Researcher: The target is a NUDIX hydrolase from Hyphomicrobiales.

Target sequence: MAKLKARDQKALTSGTPLRQVAALPFRRRKGGGIEVLVLTSRQTRRFIIPKGWAEGPKTWKWAEREALEEAGILGKIKRKPIGQYRYWKRFKSHFGMVEVDVYPLKVENELDSWPEETQRLRKWLSPEEAALLIDEPQLVSLIRKFAR

Starting minibinder: MPRYYVMRSPEEAAEVLRIIREKKGDKGLNENIEQWLEGSSSQHADEIRDIVARARELVEADDQ

Computed backbone of the complex, before any changes:
Amino acid sequence: MAKLKARDQKALTSGTPLRQVAALPFRRRKGGGIEVLVLTSRQTRRFIIPKGWAEGPKTWKWAEREALEEAGILGKIKRKPIGQYRYWKRFKSHFGMVEVDVYPLKVENELDSWPEETQRLRKWLSPEEAALLIDEPQLVSLIRKFAR
Amino acid sequence: MPRYYVMRSPEEAAEVLRIIREKKGDKGLNENIEQWLEGSSSQHADEIRDIVARARELVEADDQ
């Protein structure tokens, strides 16, 4: 294989993952402990948390917006993330590695109607149920640590 | 949207692994493979694993 020019080699091995932000919606149970809110679709049965791009400073505000738009959730979001997880996102011609900062959101209201209501189902899970259903092991670890 | 950590083909992935091995040895190559596979999800896991496996084969063929 022909050797790439130095500029092209640098482009292949430089940079950072793409960045997204996510809300981890939670509520306290009366008997102690917490539950977390996850989303799924009717087609895939994959379980995720609300996430999207941060297009400016105050990254927690973008996570708060995604919670509203995807999950119909309002509450108090923490300004500092509890950690990160990674996944490969499918684009038209390639995969891109995405690193997601996770911001806990204490749920105050669940709306009956919201922008992605027809595409998403909300489900409250214990940390143990989330560990069984979520594919990303780094996200499972964050949820378990948060729930202690 | 900036483009970072991109997986297009086994040939491109192999070139990345060759550059990493040249600079950081087999240890660095293996660590990068682990990082790539950590991001796999069940939805795309087979496709990502296939690309990485083929890229590894291409790099190992250089040693023959």

Modeller: All structures and binding effects here are computed by a model, and none is measured.

Researcher: The first variant combines M7P and V16A. Binder loop residue M7 rests on target W88 and makes a backbone hydrogen bond with target F95, while V16, in helix 1, grazes target L12 and T13.

Modeller: The pair is predicted to be very harmful, leaving no reliable binding pose. Proline lacks an amide hydrogen and restricts the backbone, so it may break the pairing with F95, though V16A could contribute too.

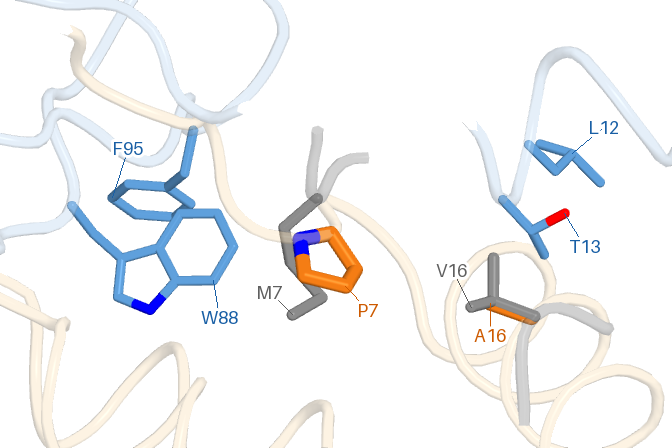
M7P and V16A overlaid near target L12, T13, W88 and F95, with old side chains gray, new ones orange and target residues blue. These views use one predicted model apiece and draw its polar contacts as dashes; the description keeps to bonds found in a majority of the models.

Researcher: What about S42G? This binder loop serine hydrogen-bonds to target D135.

Modeller: It is predicted to be helpful and becomes the parent, the design that further mutations build on. G42 only brushes target R46 and D135, so contacts don't explain the gain. Glycine may let the loop bend more comfortably.

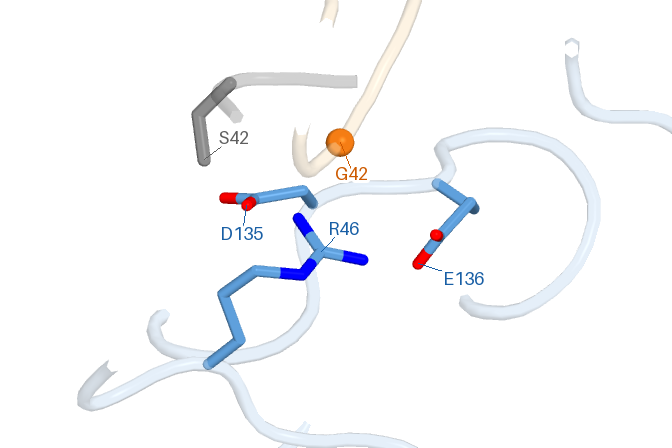
S42G beside target R46, D135 and E136.

Researcher: Next come G39A and H44D. Binder G39, in helix 2, shares a backbone hydrogen bond with target W88. H44, in helix 3, lies against target R90 and F95.

Modeller: Together they are predicted to be helpful, and both enter the parent. A39 keeps the backbone bond and nestles against target R86, Y87 and W88. D44 still touches F95 and forms a salt bridge with R90. Filling a small gap and pairing opposite charges are both plausible gains, but their shares can't be separated.

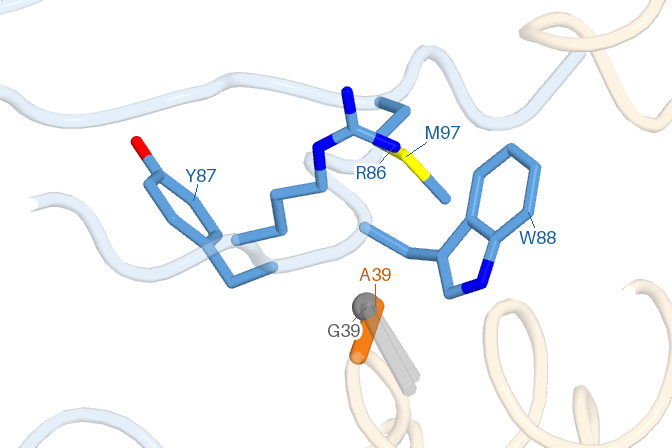
G39A with target R86, Y87, W88 and M97.

Researcher: And Y5L? Binder loop residue Y5 covers target G15, T16, P17 and M97, and bonds to M97 through the backbone.

Modeller: That mutation is predicted to be harmful. L5 keeps the backbone bond and adds one to target L12, but no longer packs against M97. Binder E38 gains packing on target Q138, while binder A39 loses packing on W88 and binder S41 its hydrogen bond to target E136. Leucine probably cannot span the patch as tyrosine does.

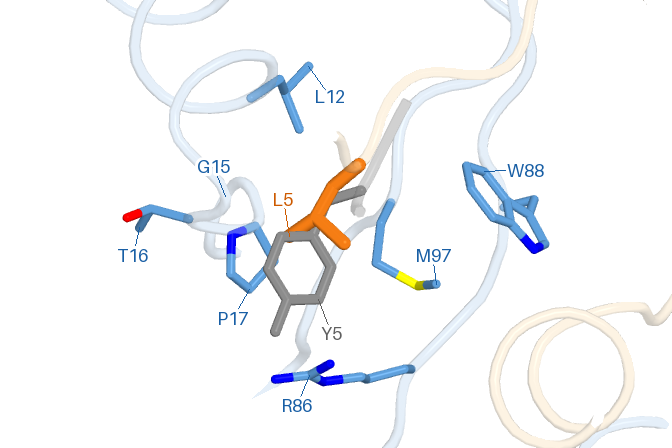
Y5L among target L12, G15, T16, P17 and M97.

Researcher: How do R8K and I51V fare together? Binder loop residue R8 leans on target H94, and I51, in helix 3, on target F95.

Modeller: The prediction is strongly harmful. K8 only skims target S93 and H94, and V51 has no lasting contact. Valine may be too short to reach F95, but either mutation could be responsible.

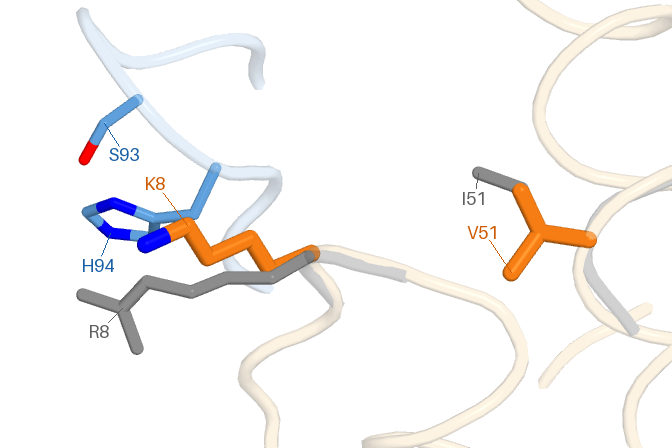
R8K and I51V overlaid near target S93 and H94.

Researcher: Consider Y5F with M7L. Binder Y5 lies across target G15 to P17 and M97, and M7 sits on W88. Both make backbone bonds to the target.

Modeller: This variant is predicted to be very harmful, with no dependable pose. One mutation removes a hydroxyl and the other branches a flexible side chain, but this pair alone can't show which matters.

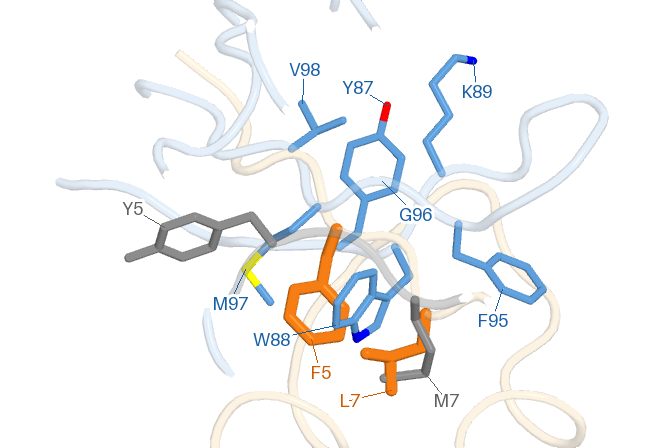
Y5F and M7L overlaid near target W88, F95 and M97.

Researcher: What happens with E38T and A39I in helix 2? Binder E38 hydrogen-bonds to target Q138, and A39 fits against target R86, Y87 and W88.

Modeller: They are predicted to be harmful. T38 merely grazes target P137. I39 extends its packing to target M97 but loses the backbone bond to W88, and binder S41 lets go of target E136. Isoleucine may wedge the backbones apart, though the lost Q138 bond could matter as well.

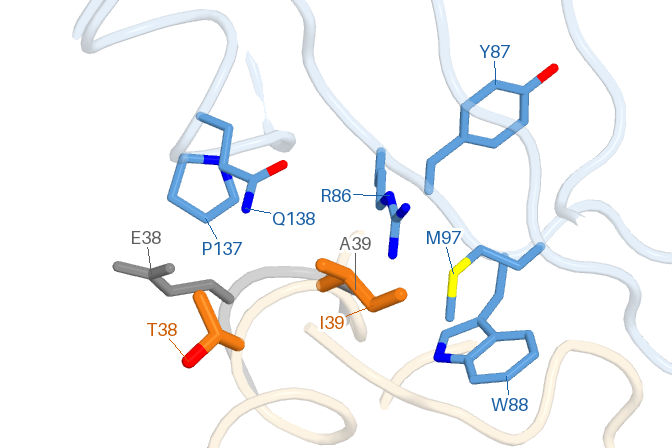
E38T and A39I with target R86, Y87, W88, M97, P137 and Q138.

Researcher: Suppose binder E38, with its bond to target Q138, changes alone, as E38I?

Modeller: The model predicts a very harmful effect and finds no convincing pose. Isoleucine cannot hydrogen-bond through its side chain, and like threonine it branches close to the backbone, which helices tend to disfavor. A long polar residue seems better suited.

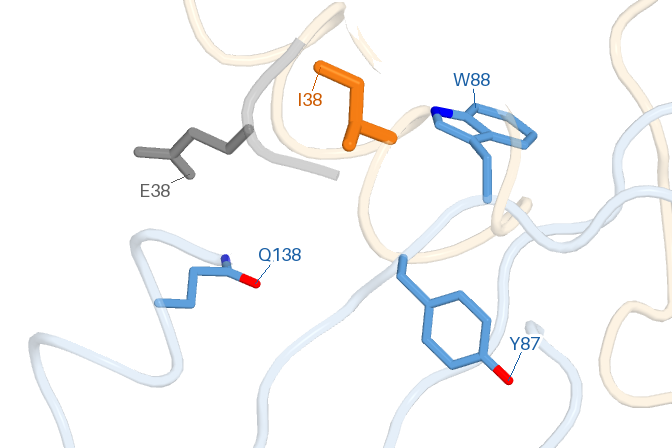
E38I overlaid near target Y87, W88 and Q138.

Researcher: And M7L alone, where the binder's methionine touches target W88 and pairs with the F95 backbone?

Modeller: It is predicted to be harmless, with no real gain, so the parent keeps M7. Leucine preserves both contacts and also packs against F95, so a similar hydrophobic residue apparently serves. The earlier double mutant's result therefore points to Y5F, or to the combination.

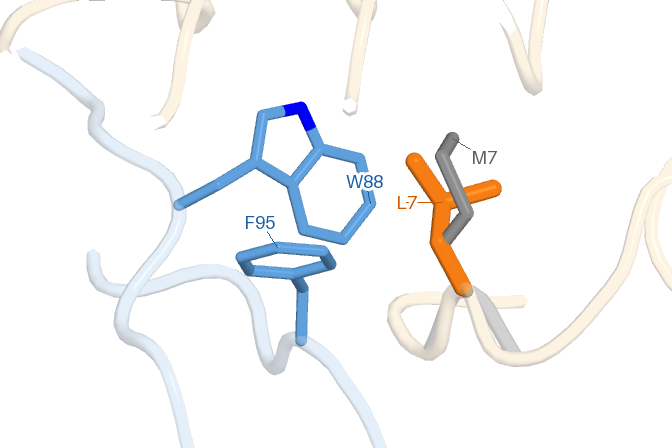
M7L against target W88 and F95.

Researcher: What does I48G do? Binder I48, in helix 3, contacts target W88 and F95.

Modeller: It is predicted to be severely harmful, and no trustworthy pose remains. Glycine removes the hydrophobic side chain facing both aromatic rings and may also loosen the helix.

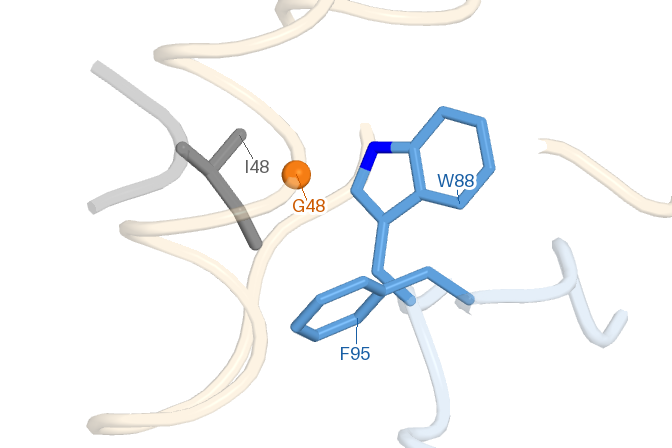
I48G with target W88 and F95.

Researcher: Now D44E. Binder D44 forms the salt bridge with target R90 and touches F95.

Modeller: Although the charge is unchanged, this is predicted to be very harmful. The binder shifts, and E44 holds no steady contact. Binder A39 loses packing on W88, and binder S41 and G42 lose hydrogen bonds to target E136 and D135, respectively. The extra methylene may misplace the carboxylate.

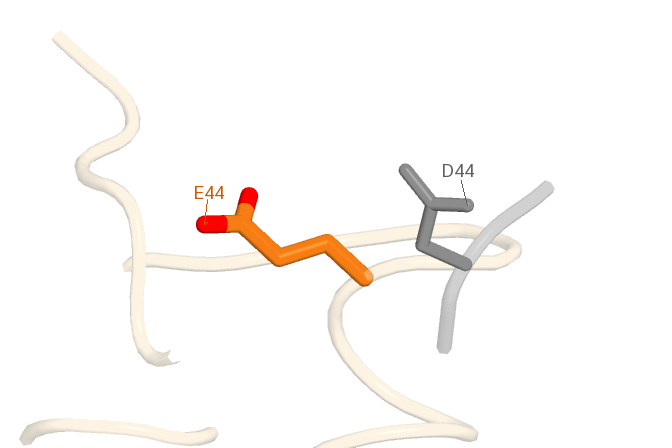
D44E in an overlay, with no target residue drawn.

Researcher: How about R3F with Y5R? Binder loop residue R3 has no persistent target contact, while Y5 covers target G15 to P17 and M97.

Modeller: This combination is predicted to be harmful. F3 just reaches target L12, and R5 retains only the backbone bond to M97. Losing the ring's packing is the likelier cause, in line with Y5L, though it isn't isolated here.

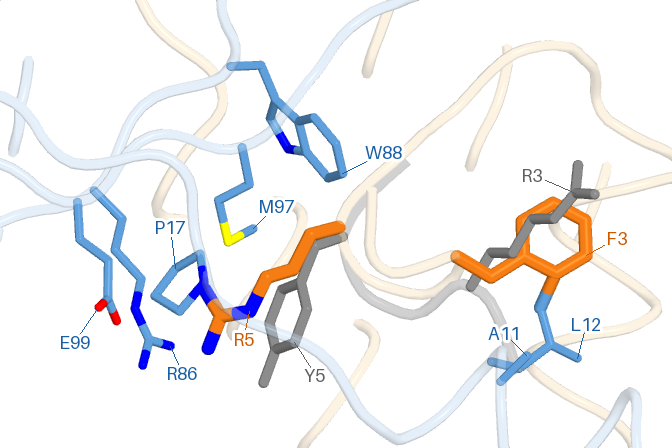
R3F and Y5R overlaid near target L12, P17 and M97.

Researcher: What of R8K by itself, at the binder's contact with target H94?

Modeller: Harmful, the model predicts, though less so than with I51V, which suggests that I51 matters too. K8 still rests on H94, so the contacts offer no explanation. Arginine's flat guanidinium group may suit the histidine ring better.

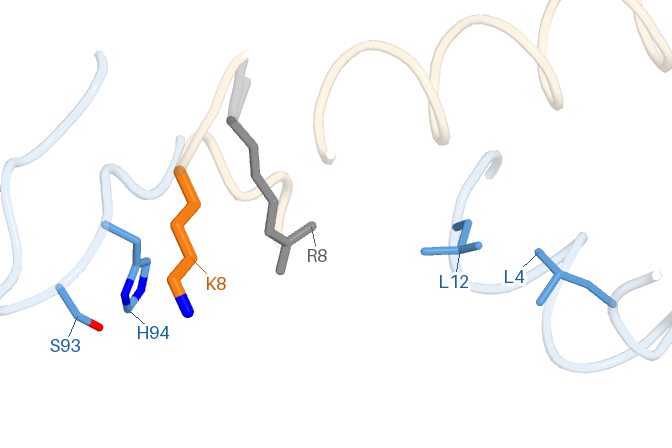
R8K near target S93 and H94.

Researcher: Take A39P. Binder A39 touches target R86, Y87 and W88, with a backbone bond to W88.

Modeller: Proline is predicted to be very harmful. The pose moves, P39 keeps no stable contact, and binder S41 and G42 lose their bonds to target E136 and D135. Proline cannot donate a backbone hydrogen bond and probably distorts helix 2.

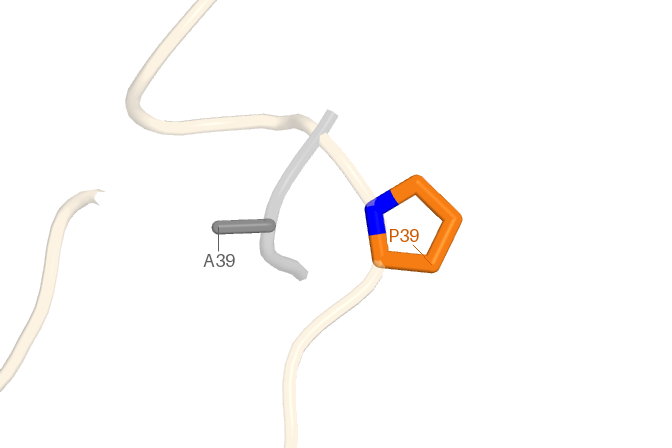
A39P in an overlay, with no target residue drawn.

Researcher: And S41G? This binder loop serine lies against target D135 and E136 and hydrogen-bonds to E136.

Modeller: The mutation is predicted to be harmful. G41 makes only glancing contact with D135. The serine hydroxyl likely helps tether the loop to this acidic patch.

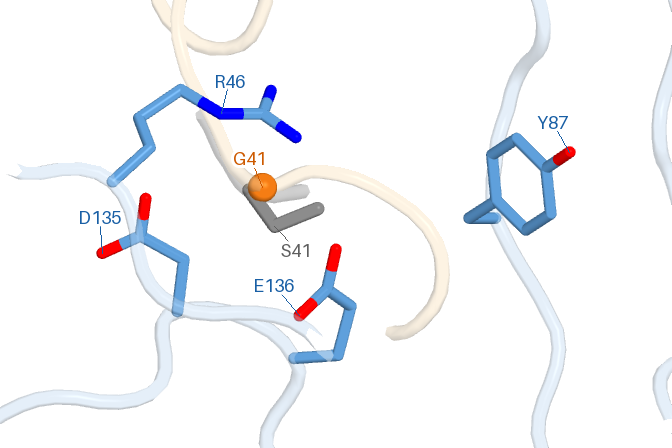
S41G beside target D135 and E136.

Researcher: What if D44S replaces the binder's aspartate at target R90 and F95?

Modeller: A strongly harmful effect is predicted. The binder adopts a different pose, in which S44 has no consistent contact. Serine is short but neutral and glutamate is acidic but longer, so this parent seems to need both aspartate's charge and its length.

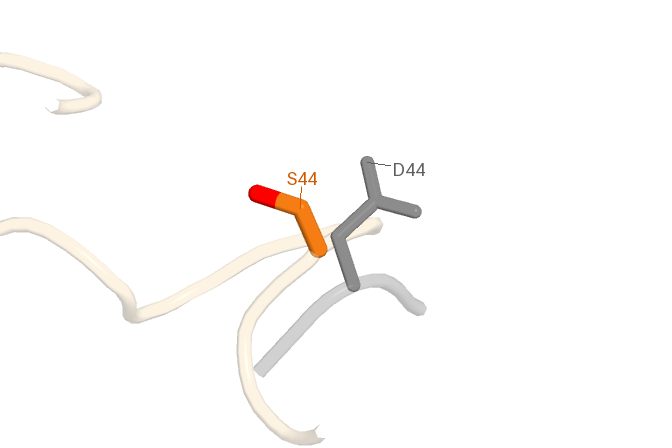
D44S in an overlay, with no target residue drawn.

Researcher: How does G42Y do? In the current parent, binder G42 hydrogen-bonds through its backbone to target D135.

Modeller: It is predicted to be harmful. Y42 keeps that bond and packs against target R46 and D135, but binder S41 loses its D135 packing and E136 bond, and binder A39 its W88 packing. As the S42G result also suggests, a side chain here may hinder the loop's fit.

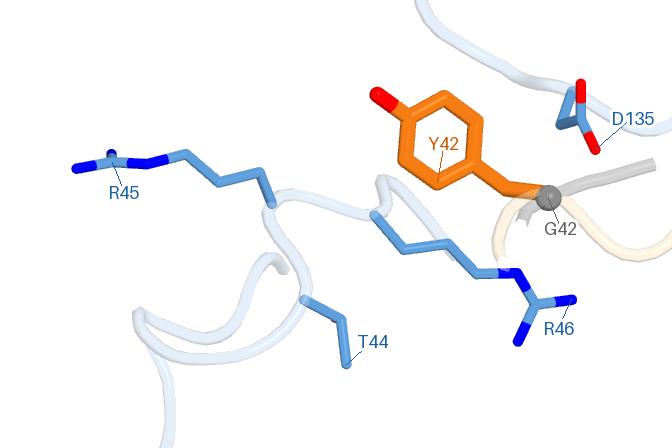
G42Y with target T44, R45, R46 and D135.

Researcher: Consider Y5F with M7Q, changing the binder's tyrosine on target G15 to P17 and M97, and its methionine on W88.

Modeller: These are predicted to be very harmful, yielding no credible pose. Polar glutamine may suit W88 poorly. Both variants containing Y5F lose the pose, which casts suspicion on removing the hydroxyl, but Y5F never appears alone.

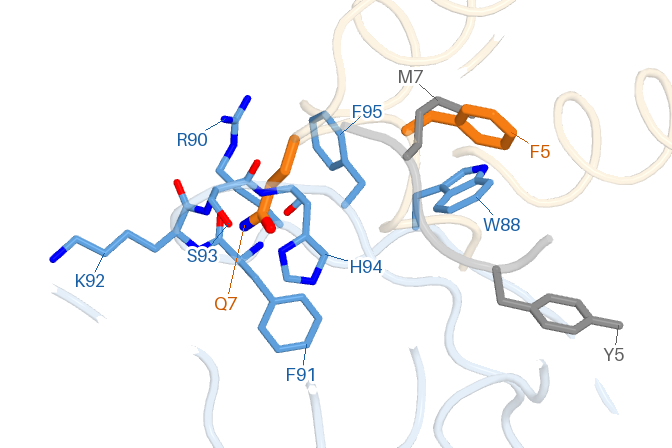
Y5F and M7Q overlaid near target W88, H94 and F95.

Researcher: What about S40A? This binder loop serine only grazes target W88.

Modeller: It is predicted to be helpful and joins the parent. A40 touches W88 just as lightly, while binder E38 gains packing on target Q138. The benefit may be indirect, through the local backbone shape.

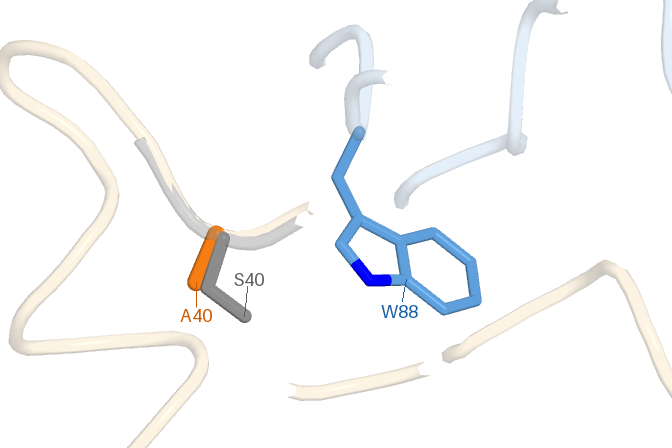
S40A next to target W88.

Researcher: Which design comes out best overall?

Modeller: The one carrying G39A, S40A, S42G and H44D. It is predicted to bind far better than the starting design, with a confidently modelled interface.

Its sequence: MPRYYVMRSPEEAAEVLRIIREKKGDKGLNENIEQWLEAASGQDADEIRDIVARARELVEADDQ

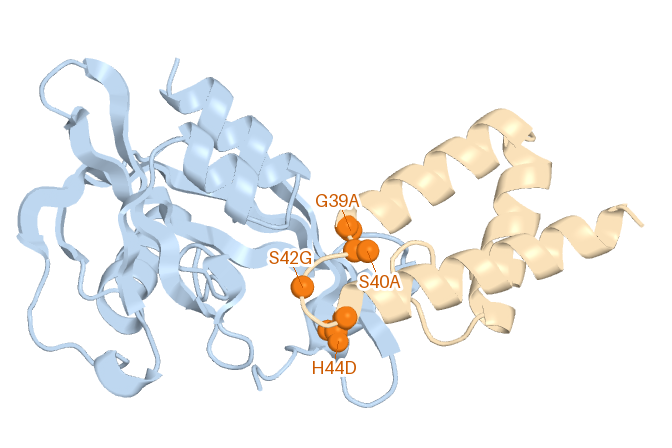
The final complex, with the target pale blue, the binder pale orange and side chains that differ from the start as orange spheres.

Researcher: So what does this target want from a binder?

Modeller: The predictions favor hydrophobic cover for target W88 and F95, supplied by binder W36, I48, I51 and methionine or leucine at 7. Backbone hydrogen bonds from binder positions 5, 7 and 39 to target M97, F95 and W88 frame that patch. Tyrosine is preferred at binder position 5, across target G15 to P17, and arginine at 8, against target H94.

Around this core, they favor binder D44, which joins E47 in pairing with target R90, and glutamate at 38 beside target Q138. Binder positions 39 to 42 do best small: alanine at 39 and 40, serine at 41 for target E136, and glycine at 42 by target D135.

They argue against proline where backbones pair, bulk at 39 or 42, and trimming the side chains that meet the aromatic patch. Even mild swaps such as D44E and R8K are predicted to weaken binding, so shape appears to count alongside charge.